The target was a pyridoxamine 5'-phosphate oxidase N-terminal domain-containing protein from Bacillaceae.

Target sequence: MANRVETYLIPALFEALQEDRLVTIATIDGESGNPAIHAISWIRALDEKLLRIAVHSRSRMVENLKHNPAVAIHLLANESAYSISGIGRILTERAADVSVQTAIIEIHVTEIRDVMFYGSKITSEPKHEKTYDEQAAKNLDRQVLEALRKGG

Starting minibinder sequence: SDEDIDEEELKEVEKYFALYFMKELDDGRYELKVGGKVYILPKEEAERKLREWVKRFIRKQMQ

The two are predicted to dock like this:
Amino acid sequence: MANRVETYLIPALFEALQEDRLVTIATIDGESGNPAIHAISWIRALDEKLLRIAVHSRSRMVENLKHNPAVAIHLLANESAYSISGIGRILTERAADVSVQTAIIEIHVTEIRDVMFYGSKITSEPKHEKTYDEQAAKNLDRQVLEALRKGG
Amino acid sequence: SDEDIDEEELKEVEKYFALYFMKELDDGRYELKVGGKVYILPKEEAERKLREWVKRFIRKQMQ
Repeated sequence: MANRVETYLIPALFEALQEDRLVTIATIDGESGNPAIHAISWIRALDEKLLRIAVHSRSRMVENLKHNPAVAIHLLANESAYSISGIGRILTERAADVSVQTAIIEIHVTEIRDVMFYGSKITSEPKHEKTYDEQAAKNLDRQVLEALRKGG
Repeated sequence: SDEDIDEEELKEVEKYFALYFMKELDDGRYELKVGGKVYILPKEEAERKLREWVKRFIRKQMQ
């Protein structure tokens, strides 16, 4: 049942967010009131209503959330497209054990919609890769994952 | 913008990536792997080129 509105992460989405994954996040620009779109991969679902993401401490996303906590995540998974609506708060502005200045944002899920247009399905999800030294990337990802788990 | 990059952050991030991107060679020059390319440079030039890559990395993260 791909068209239902849910208030909890369905199992397929919870499982999809147990590792780094390319997602798109919308926040509201405090000055213009317009949606702003960001792409991130440092995201984890901690339970069916709780997500955490990591972004640079001075990202426009952090500034936007200070003004308006509304957030929407767009995720391609389970052969479909999902909108995850939530309320974000900055849990930590600068995580202590990450080599890049990193903010941790906690998102409380309020609504999930399957937003794929009728009569179609996603046949292939986008892939992404790091463009710098693999070990540097893996170690940074490990630092960030640890920060996501402990909230800072 | 470059004026938004904190100098302390820049030094910290540069130090982190130097551990992976830079290697001192037997003759005192440095092998620098950055941007999909390998350079053999004197220390100061390798550090300058790494710093420019790190600036771009941080700038992109702040967007």

All structures and outcomes below were computed from models of the binding interface, and none was measured.

Mutant 1 made Y16F and F21M in the starting binder, which seemed to leave predicted affinity about where it was. Without its hydroxyl, residue 16 in helix 1 traded hydrogen bonds to target N139 and the A136 and L140 backbones for packing alone. M21 only grazed target D133, whereas F21 had rested against Y132 and D133. The start remained the current lead.

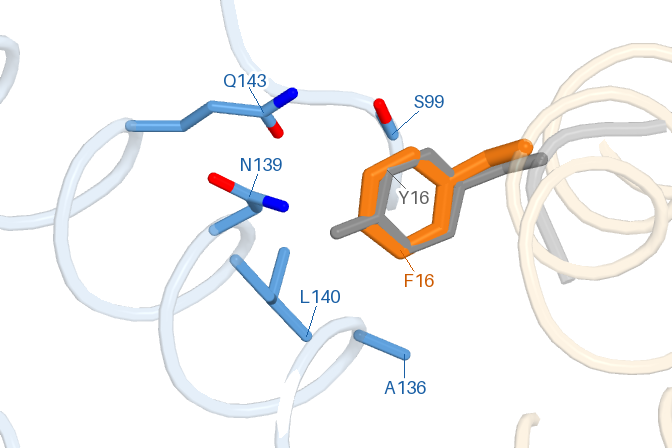
Y16F near target S99, A136, N139 and L140, with the old side chain gray, the new one orange and target residues blue. Throughout, dashed lines are the polar contacts of just the one model drawn; a bond that most other predictions lack is treated as absent in the text.

Mutant 2, Y16L with Y20F, was expected to weaken the complex greatly. L16 touched only target N139, giving up S99 and L140, while F20 kept the tyrosine's packing. Both lost their hydrogen bonds, and the smaller leucine may also have left this patch underfilled.

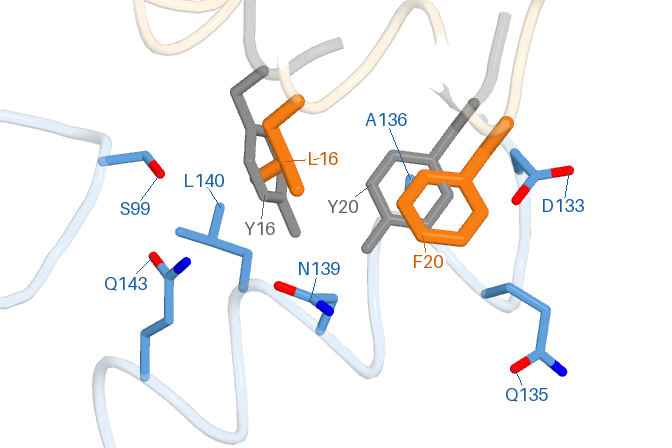
Y16L and Y20F beside target S99, Q135, A136, N139 and L140.

Mutant 3, Y16F with Q61L, was likely an improvement. F16 packed as in mutant 1. In helix 2, Q61 had touched only target H56, while L61 also reached V100, suggesting that this site suited a nonpolar side chain. Binder D4 also gained a salt bridge to target R58. Both mutations entered the current lead.

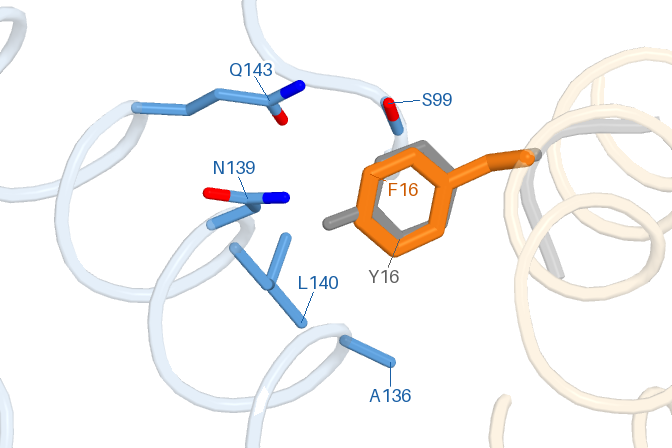
Y16F among target S99, A136, N139 and L140.

In mutant 4, with V13I and F16Y, modelled binding deteriorated sharply. I13 met target V100 as valine had, and Y16 regained its hydrogen bonds, but binder Y20 and F57 lost packing against target N139 and L140, respectively. The added bulk may have shifted the helices.

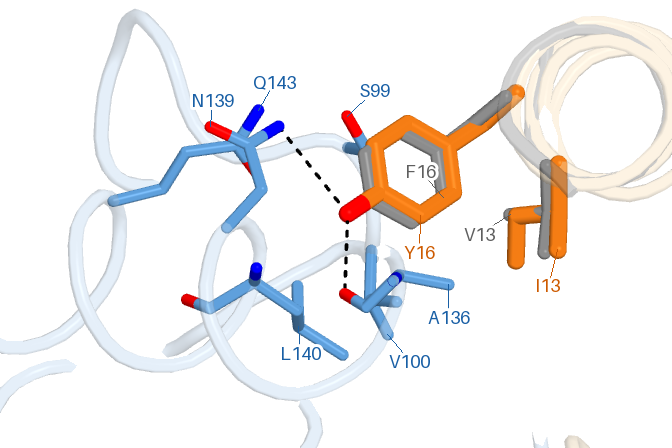
V13I and F16Y with target S99, V100, N139 and L140.

What W53F and L61Q produced in mutant 5 was much weaker predicted binding. The smaller F53 still touched target Y132, but Q61 lost V100, and binder D4 lost its salt bridge. Reduced nonpolar coverage along helix 2 was a plausible cause.

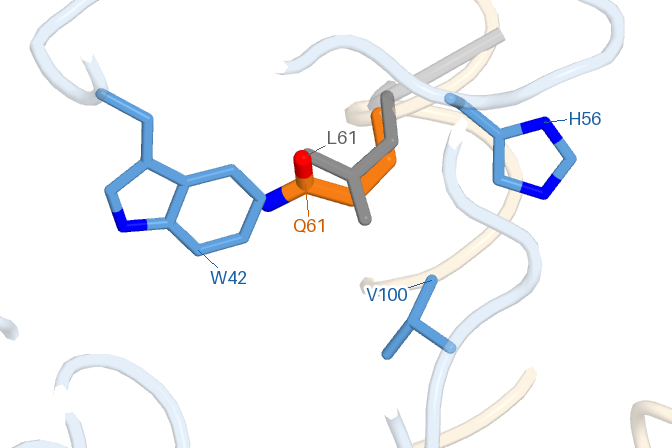
L61Q beside target W42, H56 and V100.

It seemed that mutant 6, G35N with L61F, left computed affinity lower. Binder loop residue 35 made no stable target contact in either form. F61 added target W42 and V55 to leucine's partners, while the D4 salt bridge disappeared. The ring may have fitted less comfortably despite its reach, though the contacts did not settle this.

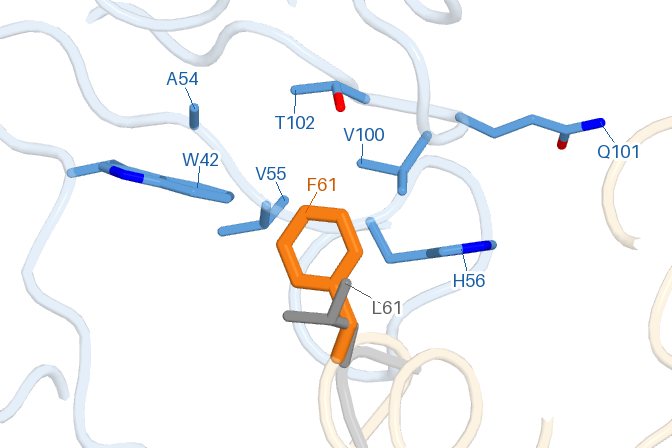
L61F among target W42, V55, H56 and V100.

Mutant 7, E12R with F21M, was expected to strengthen the complex. E12 in helix 1 had only brushed target S99, whereas R12 lay against it and hydrogen-bonded to its backbone. Arginine is a long hydrogen-bond donor, which may explain the gain, although it was not tested alone. The pair came out ahead despite M21's scant contact and the loss of the D4 salt bridge, and both mutations joined the current lead.

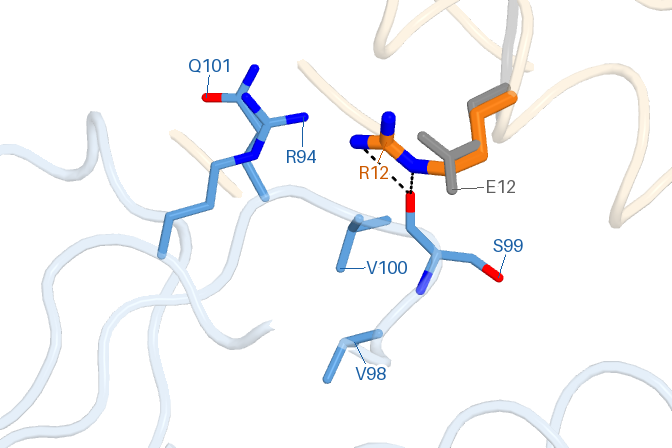
E12R near target V98, S99 and V100.

Mutant 8, E9Q with R12H, was likely a major setback. Q9 in helix 1 kept a hydrogen bond to target H56 but lost its packing there and the bond to the Q101 backbone. H12 still touched target S99 without bonding to it, perhaps being too short. Both positions thus lost a hold on the backbone of the same target loop.

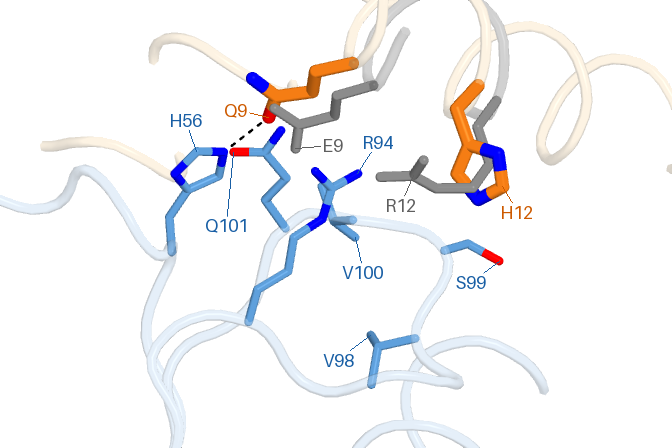
E9Q and R12H with target H56, S99 and Q101.

Predicted binding deteriorated severely after R12E and V13H in mutant 9. The binder could not be placed reliably, so new contacts were unknown. Since earlier designs had tolerated E12, suspicion fell on the larger, more polar histidine replacing valine against target V100.

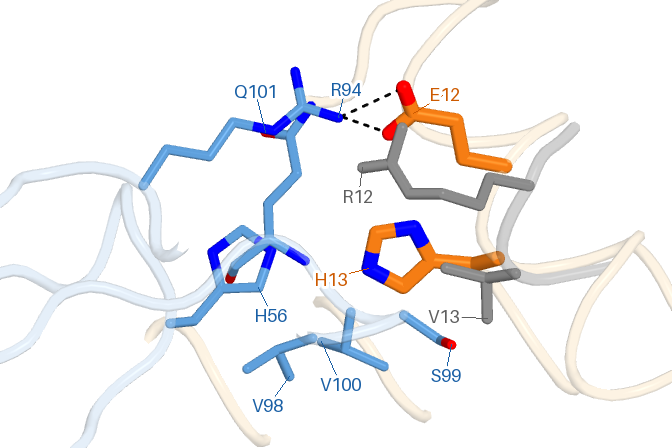
R12E and V13H with target H56, S99, V100 and Q101.

In mutant 10, F17L and W53L produced far weaker modelled binding. Both original rings, one from each helix, had leaned on target Y132. L17 merely skimmed Y132 and A136, L53 had no lasting contact, and binder M62 lost its backbone bond to target R60. Leucine apparently lacked the reach of the aromatics at one or both sites.

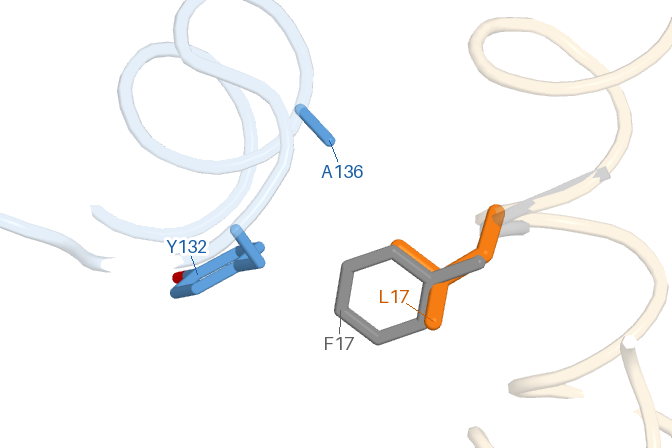
F17L beside target Y132 and A136.

Mutant 11, E9D with M62F, appeared to leave predicted affinity much lower. F62 preserved methionine's contacts with target H56, R58 and R60. The shorter D9 left H56 and formed a salt bridge with target R94, while binder D6 lost its bond to target Q101 and binder R12 let go of S99. The new charge pair probably could not make up for that disrupted network.

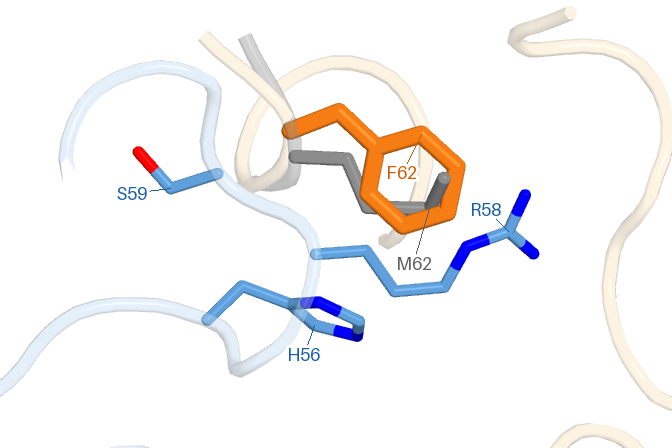
M62F near target H56, R58 and S59.

Mutant 12, F57A with Q63M, was expected to weaken the complex substantially. Alanine removed the helix 2 ring that had spanned target Y132 and L140, probably leaving a gap. The terminal M63 made only glancing contacts and lacked Q63's backbone hydrogen bond to target H38.

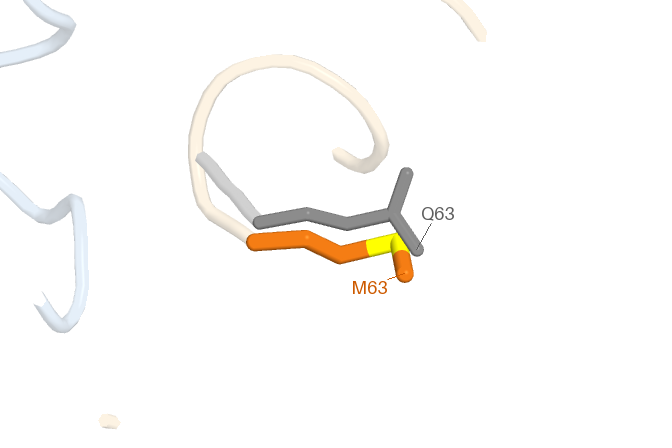
Q63M, with no target residue close enough to be drawn.

Mutant 13, F16L with Y20P, was likely a large step backward. L16 exchanged target A136 for Q143, and P20 lost target D133 and N139. Proline can distort a helix, which might explain why more distant contacts also went, including binder M62's backbone bond to target R60.

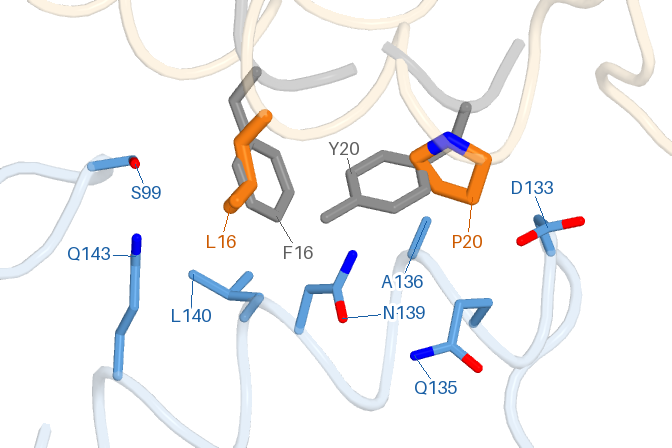
F16L and Y20P among target D133, A136, N139, L140 and Q143.

After Y20I and M62Y in mutant 14, computed binding fell steeply. I20 retained target Q135 and A136 but, like proline, missed D133 and N139, suggesting that spanning this target helix took a ring. Y62 gained a hydrogen bond to target R58 and lost the backbone bond to R60.

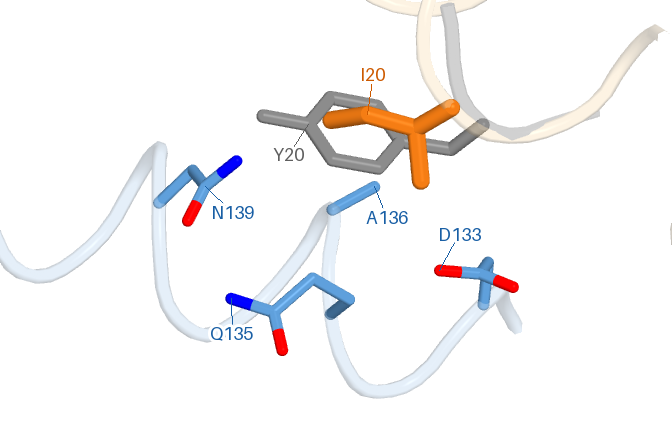
Y20I beside target D133, Q135, A136 and N139.

What E3Q and M62Y produced in mutant 15 was weaker predicted binding. Binder loop residue 3 lost its charge and its faint contact with target R58. Y62 kept methionine's contacts this time, but neighbouring L61 lost a contact that the current lead made with target W42. Either reduced attraction to R58 or crowding by the ring could have contributed.

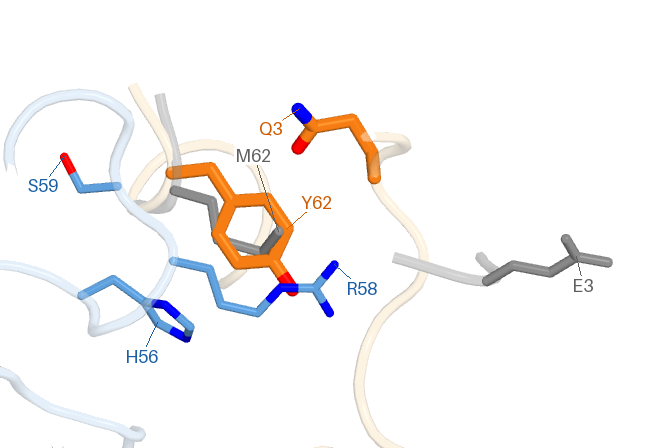
E3Q and M62Y with target H56, R58 and S59.

Mutant 16, D4R with Y20F, seemed to leave modelled affinity about unchanged and was not carried forward. R4 put a like charge near target R58 yet kept its backbone hydrogen bond to it. F20 lost target D133 and the hydrogen bond to N139 but still covered Q135, A136 and N139. The ring therefore appeared to matter more than the hydroxyl, pointing to Y16L as the likelier problem in mutant 2.

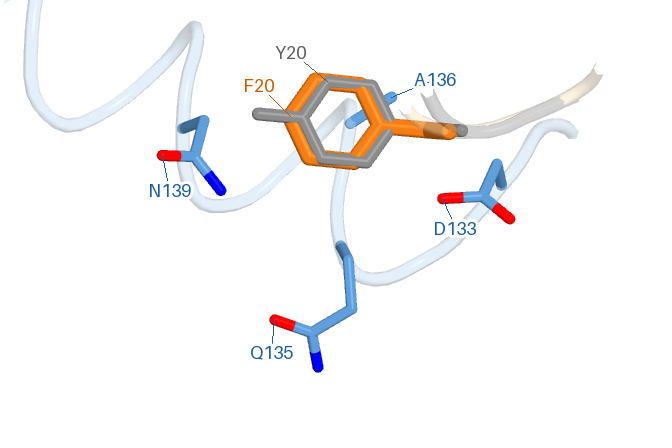
Y20F near target D133, Q135, A136 and N139.

Mutant 17, E9R with F17Y, was expected to weaken the complex severely. No dependable bound arrangement emerged, leaving the cause uncertain. A long, positive arginine may have broken E9's bonds to target H56 and Q101, or the new hydroxyl may have fitted poorly near target Y132 and A136.

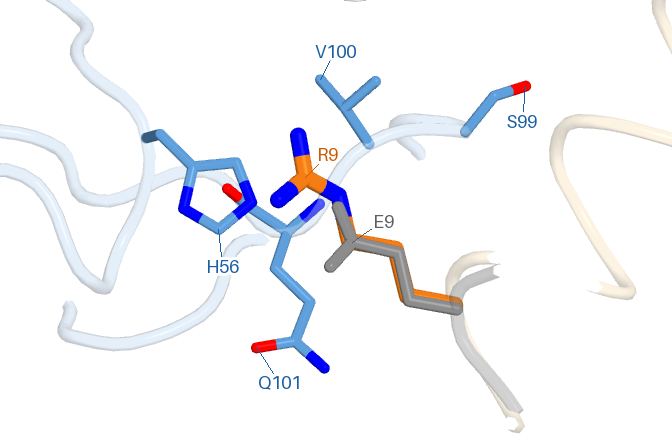
E9R laid onto the earlier design's pose, with target H56, S99, V100 and Q101.

The best design overall was mutant 7, which carried E12R, Y16F, F21M and Q61L and was predicted to bind better than the start.

Final sequence: SDEDIDEEELKRVEKFFALYMMKELDDGRYELKVGGKVYILPKEEAERKLREWVKRFIRKLMQ

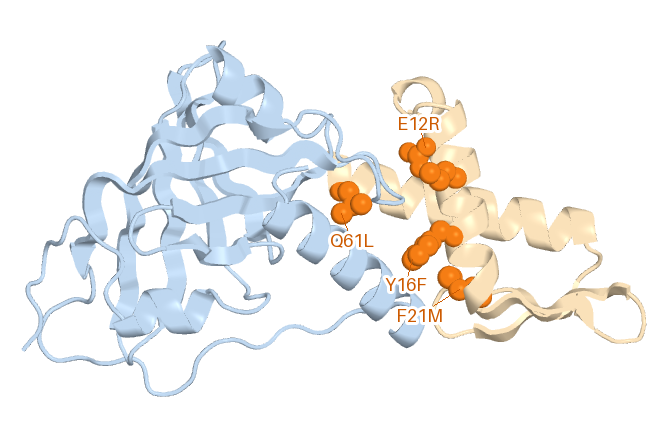
The final complex, with the target pale blue, the binder pale orange and side chains that differ from the start as orange spheres.

Against this target, the predictions favored aromatic cover for the stretch from Y132 to L140, supplied by binder F16, F17, W53, F57 and tyrosine or phenylalanine at 20. Around target H56 and the S99 to Q101 loop, they favored binder E9 and R12 for hydrogen bonds, with the modestly sized, nonpolar V13 and L61 against V100. Binder M62 packed against target H56 and R58 and bonded to the R60 backbone, while positions 4 and 21 appeared more tolerant. Because mutations came in pairs, individual preferences remained inferences, but the predictions argued against removing the key rings, replacing E9, enlarging residue 13 or placing aromatics at 61 and 62.